The site on this STAS/SEC14 domain-containing protein posed a problem of mixed chemistry. Aromatic rings and aliphatic side chains lay among carboxylates and amides, so a binder had to cover greasy surface without stranding the polar groups beside it. All structures and outcomes here were computed, not measured, with each mutation's effect inferred from the predicted interface.

Target sequence: MFKYRYAIEYKADFNEVILDLGIDSSLKNGYLITNSLGSDIFGDSATIQEEVGKLIELLKGKIKLYEGGGNVNLIRSDKFFTNFEDIFAEDDEENRTCEIEKVEYVKILLLWAKENFKYKSQRGVIMKEEAEGALDWIKKIHIEICEIERQQVEW

Starting minibinder, 74 residues: SRAERFLEQMRRAHELLDEVAEALERGDEEGYRDYFERLLERVPDKYVLAKAVAKAGHELGDENASRLFREVAR

This is the structural model for those sequences.
Amino acid sequence: MFKYRYAIEYKADFNEVILDLGIDSSLKNGYLITNSLGSDIFGDSATIQEEVGKLIELLKGKIKLYEGGGNVNLIRSDKFFTNFEDIFAEDDEENRTCEIEKVEYVKILLLWAKENFKYKSQRGVIMKEEAEGALDWIKKIHIEICEIERQQVEW
Amino acid sequence: SRAERFLEQMRRAHELLDEVAEALERGDEEGYRDYFERLLERVPDKYVLAKAVAKAGHELGDENASRLFREVAR
């Protein structure tokens, strides 16, 4: 299901999940995505639904561009790709950006969100009902992503 | 590892959250810039500060704080 290798760390200090994407050499500069998750994209249900919703609109062609982030990375999504650009990197640094397929980014975002909701519920930070509702929504989006992928392969 | 570095940055950012949130609640952009300049002198790690400002801003619904910090830190 996931194209890129990853590691997951559960951090009790923050009641948050770290999704390490810097371990797959085929995803150049994947650590930039790791850095955005929790610093540009926050793991609350409303923020996740908004971000994923915009990405779905892009995949369906309802919008052509979406710009997000702006805290540690600029996150720009277009027709095929999402690009993460380190805001504080010097202009002459070669490792300033990471580019990933939009569908793969949505899958990664959903994975990270799912693990966060589960972990925060286990830690007592959010109510079980809230976590269950968010997880049910993620299941529905996963089905929608699979349908979008199937339609793209037909082309 | 880079994941360990990001964790340490997050840890340090969390230590600053109450201070940054209080500064943001005073709520004017001129004050933000002055505060951020002094903050950078005291904590010269742009990533730690960016994370603290972003988290505090998110909790307060302040959409301008991170942009202003980025302008100062650039």

The binder met the target with helices 1, 3 and 4. Each mutant was made from, and compared with, the working design, meaning the best one so far.

## Mutant 1: K55G and F69Y

Binder Lys55, in helix 3, formed a salt bridge with target Glu16, while Phe69, in helix 4, grazed target Phe88. With K55G and F69Y, the binder was predicted to bind far more weakly than the starting design. It could not be placed reliably on the target. Glycine removes the charge and tends to loosen helices, but this pair could not show which mutation did the damage.

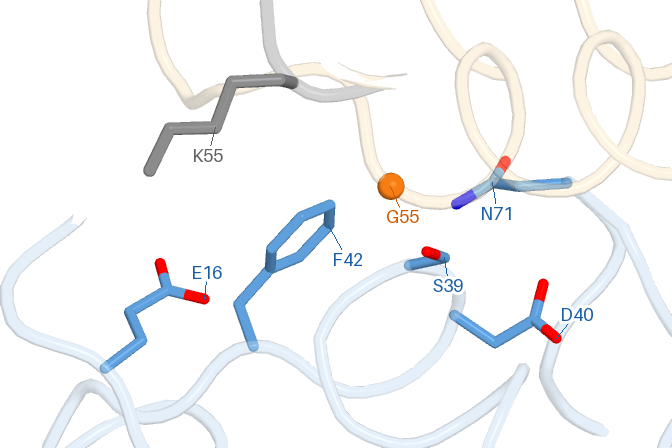
K55G laid onto the earlier pose near target Glu16 and Phe42, with the old side chain gray, the new one orange and target residues blue. Here and below, any dashes link polar atoms that lie close in one sampled model; the description keeps to bonds found in a majority of the models.

## Mutant 2: Q9N and H14R

In binder helix 1, Gln9 brushed target Asn35 and His14 rested against target Phe14. Once Q9N and H14R were introduced, the design became a much weaker binder in the prediction. No dependable pose emerged. Arginine may have been a poor substitute for a compact ring against phenylalanine, though its effect was not isolated.

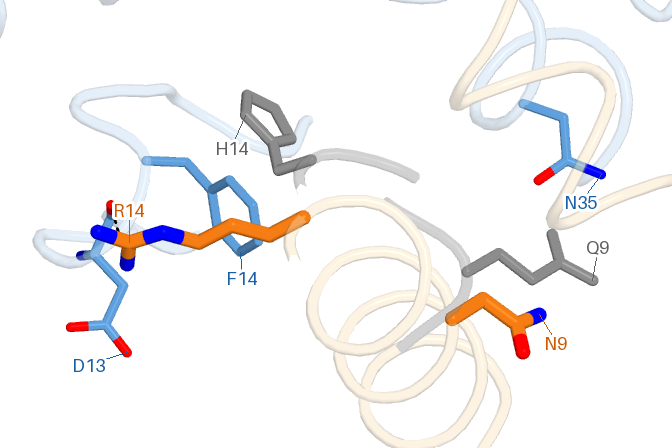
H14R and Q9N, with target Asp13, Phe14 and Asn35.

## Mutant 3: R2K and L7F

Earlier in that helix, Arg2 lay against target Tyr31, and Leu7 against target Lys11 and Phe14. For R2K with L7F, the predicted outcome was a loss of affinity. Lys2 kept the tyrosine contact but sat near target Arg96, and Phe7 shifted to target Glu9 and Ile18. Binder Arg11 also lost its salt bridge to target Asp13. Repulsion between like charges or the larger ring's altered fit could have been responsible.

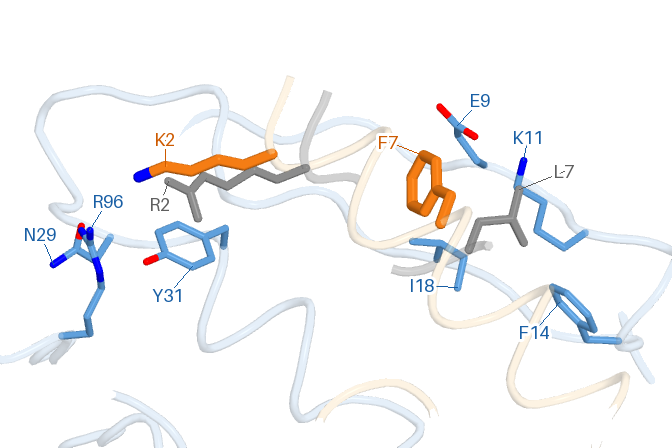
L7F and R2K, with target Glu9, Lys11, Phe14, Ile18, Tyr31 and Arg96.

## Mutant 4: Y47E

Binder Tyr47, in helix 3, hydrogen-bonded to target Asp86 and nestled against both that residue and target Phe88. The Y47E mutant was computed to bind far more weakly than the working design. Its placement was uncertain, but the chemistry suggested a reason: glutamate gave up both ring and hydrogen-bond donor, and would have faced another carboxylate.

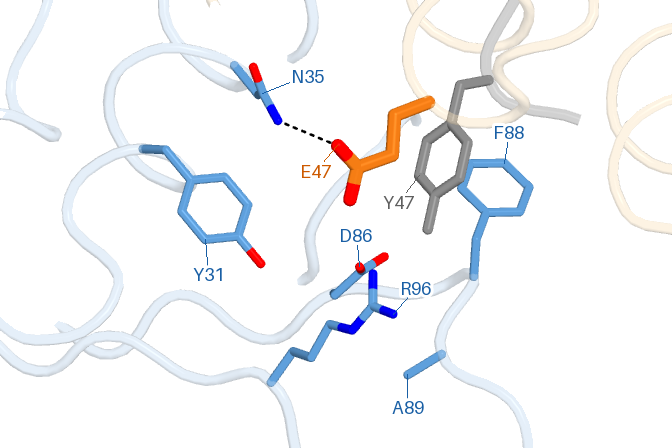
Y47E, with target Asp86, Phe88 and Arg96.

## Mutant 5: A50N and H58W

In binder helix 3, Ala50 touched target Phe88, while His58 leaned on target Phe42 and hydrogen-bonded to target Asp44. With A50N and H58W in place, modelled binding became much weaker. The binder had no well-defined pose. Both replacements were larger, so crowding at either position was plausible.

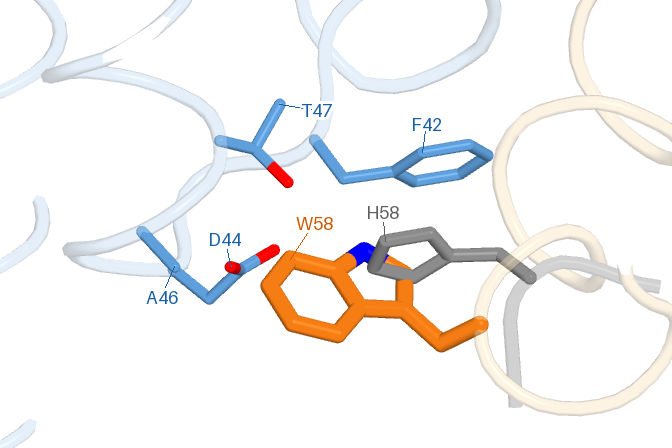
H58W laid onto the earlier pose, with target Phe42, Asp44 and Thr47.

## Mutant 6: R2I and R70M

Binder Arg2 contacted target Tyr31, and Arg70, in helix 4, donated a hydrogen bond to the backbone of target Gly70 while lying along target Ile87. The prediction for R2I with R70M was a large loss of affinity. Ile2 still met the tyrosine, but Met70 moved to target Phe88. Binder Lys51 gained a hydrogen bond to the backbone of target Asn35, and binder Arg11 lost its salt bridge. Methionine's inability to replace arginine's hydrogen bond was one possible cause.

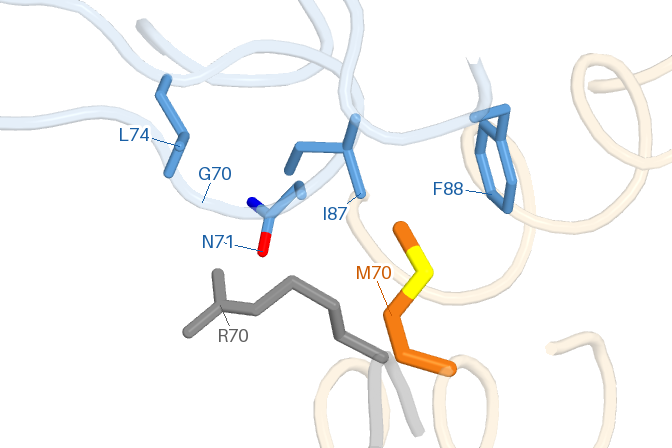
R70M, with target Gly70, Ile87 and Phe88.

## Mutant 7: F6P and H58F

Binder Phe6, in helix 1, covered target Tyr31 and Asn35, and His58 spanned target Phe42 and Asp44. Carrying F6P and H58F, the binder was expected to bind far more weakly than the working design. No trustworthy contacts could be read. Proline tends to disrupt helices, and a phenyl ring cannot make histidine's hydrogen bond, so either mutation may have hurt.

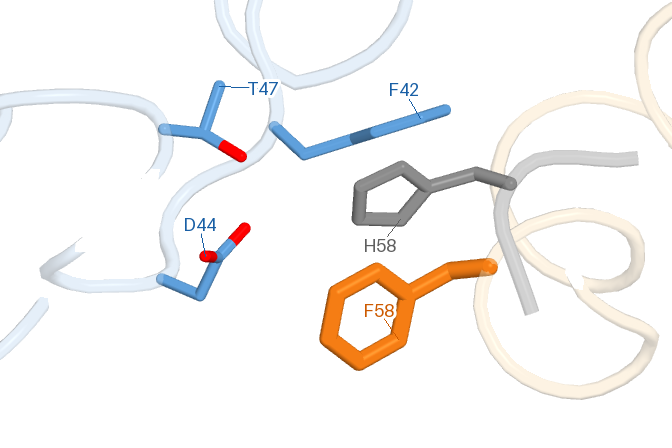
H58F, with target Phe42, Asp44 and Thr47.

## Mutant 8: F69Y

Binder Phe69 made only glancing contact with target Phe88. Once F69Y was introduced alone, predicted binding became far weaker. The pose was unreliable, and so slight a contact did not explain the loss; perhaps the added hydroxyl lacked room or a partner. This mutation could have accounted for the first mutant's result, leaving the effect of K55G unknown.

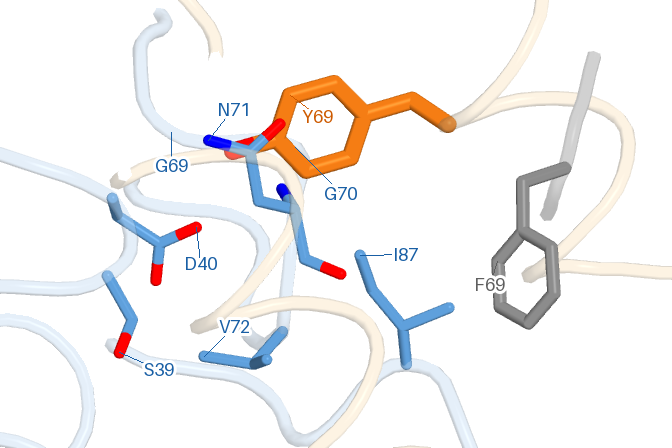
F69Y laid onto the earlier pose, with target Gly70, Asn71, Val72 and Ile87.

## Mutant 9: R2M and L7Y

Binder Arg2 bordered target Tyr31, and Leu7 fitted against target Lys11 and Phe14. For R2M with L7Y, the computed outcome was a steep fall in affinity. The complex had no convincing arrangement. Both aromatic replacements for binder Leu7 had now fared poorly, hinting at limited space, although each came with a change at position 2.

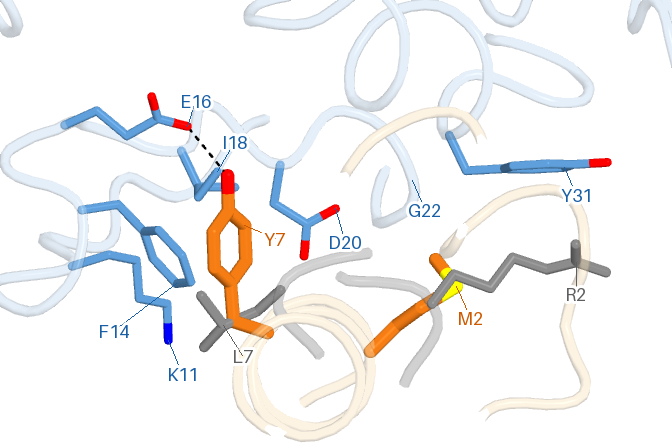
L7Y and R2M, with target Lys11, Phe14, Ile18 and Tyr31.

## Mutant 10: H14L and H58W

Binder His14 met target Phe14, and binder His58 engaged target Phe42 and Asp44. The mutant with H14L and H58W was predicted to bind much more weakly than the working design. Its position on the target was unresolved. Tryptophan at 58 had now appeared in two poor mutants, which raised suspicion without isolating it.

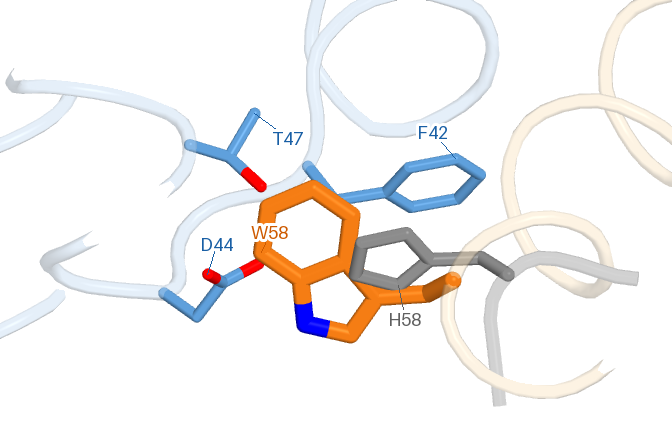
H58W laid onto the earlier pose, beside target Phe42, Asp44 and Thr47.

## Mutant 11: R2H

Binder Arg2 laid its long, charged side chain against target Tyr31. Once R2H was introduced, the design became a tighter binder in the prediction, and it was carried forward as the working design. His2 kept the same partner, so the contacts offered no clear explanation, though a compact, mostly neutral ring may have suited a tyrosine near target Arg96. The salt bridge from binder Arg11 to target Asp13 disappeared here too, suggesting that it was dispensable.

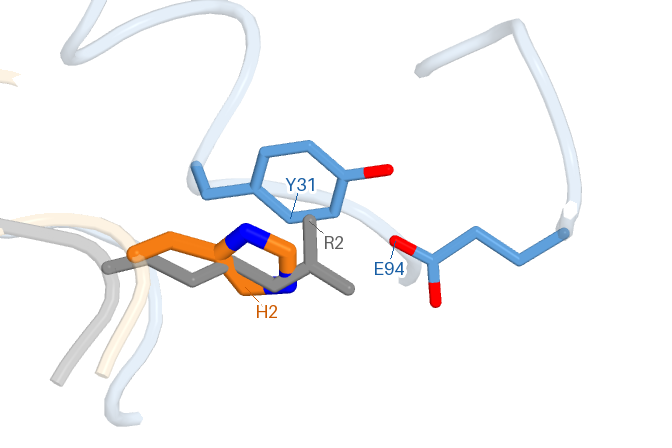
R2H, with target Tyr31 and Glu94.

## Mutant 12: M10K and E63R

Binder Met10, in helix 1, lay across target Phe14, Glu16 and Ile18, whereas Glu63, in a binder loop, had no lasting target contact. The predicted outcome of M10K with E63R was a large loss of affinity. No reliable pose was found. Both mutations made the binder more positive, and one put a charge into partly hydrophobic surroundings, which may have been costly in this background.

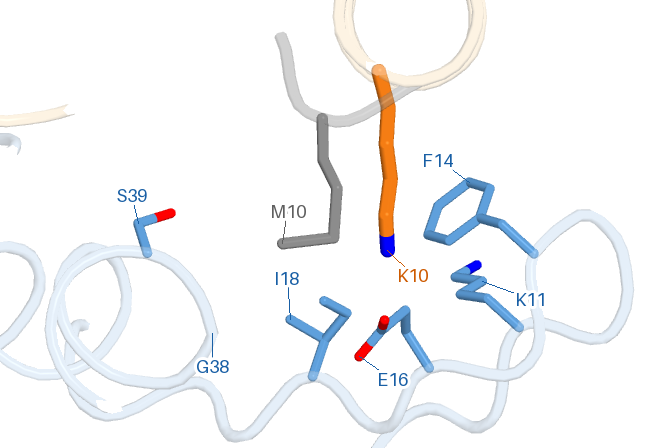
M10K laid onto the earlier pose, with target Phe14, Glu16 and Ile18.

## Mutant 13: M10K and K55I

Binder Met10 covered the same patch, and Lys55 by now rested on target Phe42 instead of pairing with target Glu16. With M10K and K55I, the binder was predicted to bind more strongly than the working design, and both mutations were kept.

Lys10 retained contact with target Phe14, formed a salt bridge with target Glu16 and hydrogen-bonded to the backbone of target Gly38. Ile55 stayed on target Phe42. Binder Lys51 exchanged its hydrogen bond to target Ser39 for close packing with that serine and target Val72. The mutations may have cooperated: isoleucine suited the aromatic neighbor and removed a positive charge that could have repelled the new lysine.

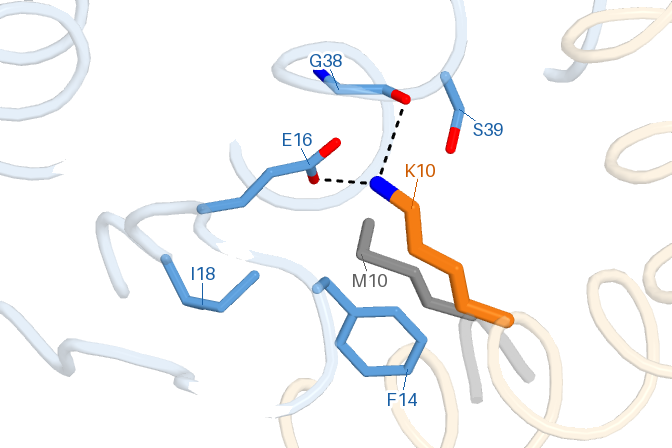
M10K, with target Phe14, Glu16, Gly38 and Ser39.

## Mutant 14: A3V and E63R

Binder Ala3, in helix 1, scarcely reached target Asp20, and binder Glu63 had no regular partner on the target. After A3V and E63R were introduced, modelled binding became tighter, and both passed into the working design. Val3 pressed against target Ile18 and Asp20, while Arg63 made no persistent contact. Valine filling a gap was the more visible explanation, but a longer-range attraction between arginine and this acidic target could not be excluded.

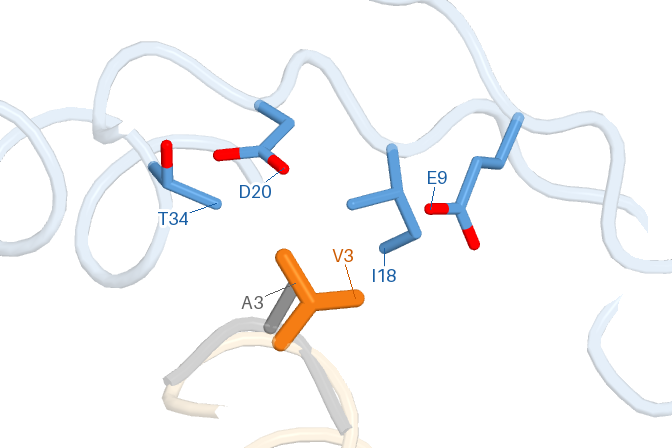
A3V, with target Ile18, Asp20 and Thr34.

## Mutant 15: K46R

Binder Lys46, in helix 3, lay against target Phe88. For K46R, the prediction was essentially no change in affinity, so lysine stayed. Arg46 preserved the contact and added a hydrogen bond to that phenylalanine's backbone. The new bond may merely have replaced one with water.

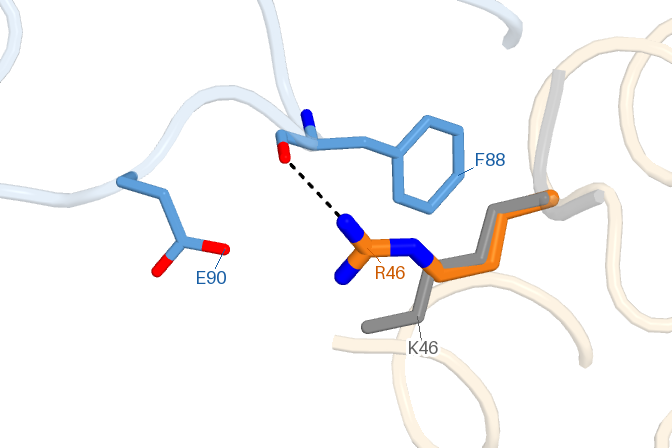
K46R, with target Phe88 and Glu90.

## Mutant 16: K46W and A54T

Binder Lys46 flanked target Phe88, and Ala54, further along helix 3, sat against target Asn71. With K46W and A54T, the binder was computed to bind far more weakly than the working design. Both new residues kept those partners, but other contacts shifted. Binder Val3 lost target Ile18, Phe6 traded target Tyr31 for Ile18, and Lys51 returned from packing against target Ser39 to hydrogen-bonding with it. Extra bulk at either position may have nudged the binder out of its seat.

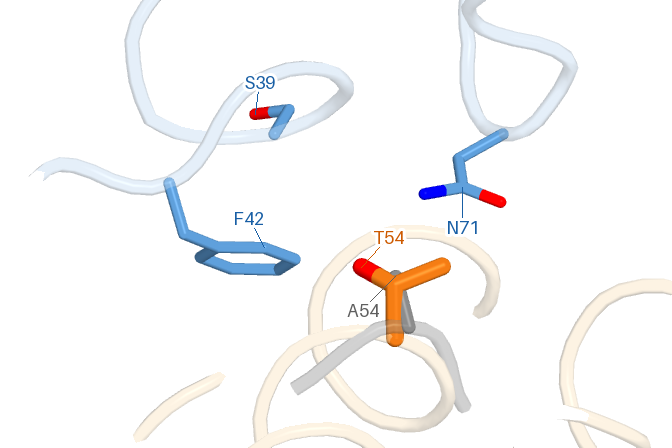
A54T, with target Ser39, Phe42 and Asn71.

## Mutant 17: I55N and H58Y

Binder Ile55 and His58 shared target Phe42, with the histidine also bonding to target Asp44. Once I55N and H58Y were introduced, predicted binding became much weaker. The pose was too uncertain to interpret. Asparagine would have offered less nonpolar surface, and tyrosine may have been too long to reproduce histidine's hydrogen bond.

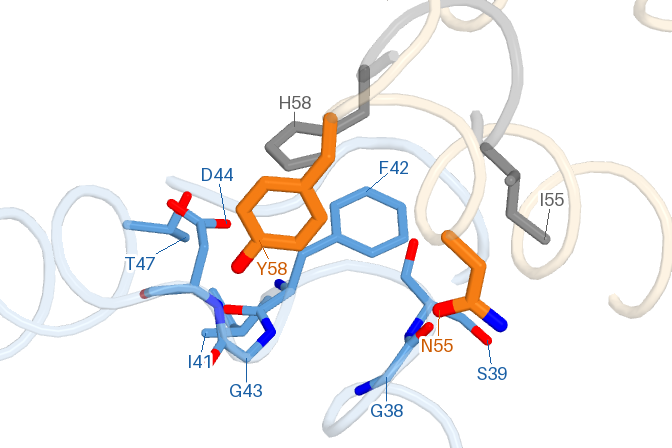
H58Y and I55N laid onto the earlier pose, with target Ser39, Phe42, Asp44 and Thr47.

## The final design

The best design was mutant 14, carrying R2H, A3V, M10K, K55I and E63R. Its interface was modelled with confidence, and its predicted binding was far stronger than that of the starting design.

Final sequence: SHVERFLEQKRRAHELLDEVAEALERGDEEGYRDYFERLLERVPDKYVLAKAVAIAGHELGDRNASRLFREVAR

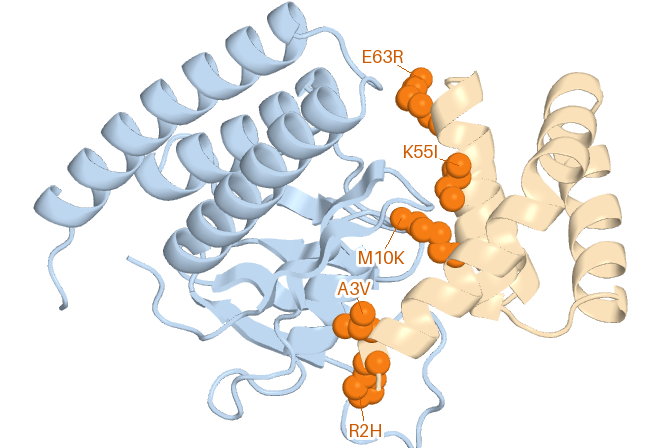
The whole final complex, with the target pale blue, the binder pale orange and side chains that differ from the start as orange spheres.

## What this target wants

In binder helix 1, the predictions favored histidine at 2 and phenylalanine at 6 against target Tyr31, with modest aliphatic residues at 3 and 7 over target Ile18. Binder Leu7, Lys10 and His14 surrounded target Phe14. The lysine also paired with target Glu16, but was favored only alongside isoleucine at 55.

In helices 3 and 4, the favored design gathered Lys46, Tyr47, Ala50, Phe69 and Ala73 around target Phe88, with arginine equally acceptable at 46, and set Ile55 and His58 against target Phe42. Polar side chains supplied hydrogen bonds, from binder Tyr47, Lys51, His58, Ser66 and Arg70 to target Asp86, Asn35, Asp44, Asn71 and the Gly70 backbone, respectively.

The predictions argued most directly against glutamate at binder position 47 and tyrosine at 69. More tentatively, because the mutations came in pairs, they disfavored proline at 6, aromatics at 7, larger residues at 50 and 54, and replacement of binder His14, His58 or Arg70. Overall, they favored closely fitting side chains around the target's aromatic rings, with polar groups placed where a partner was within reach.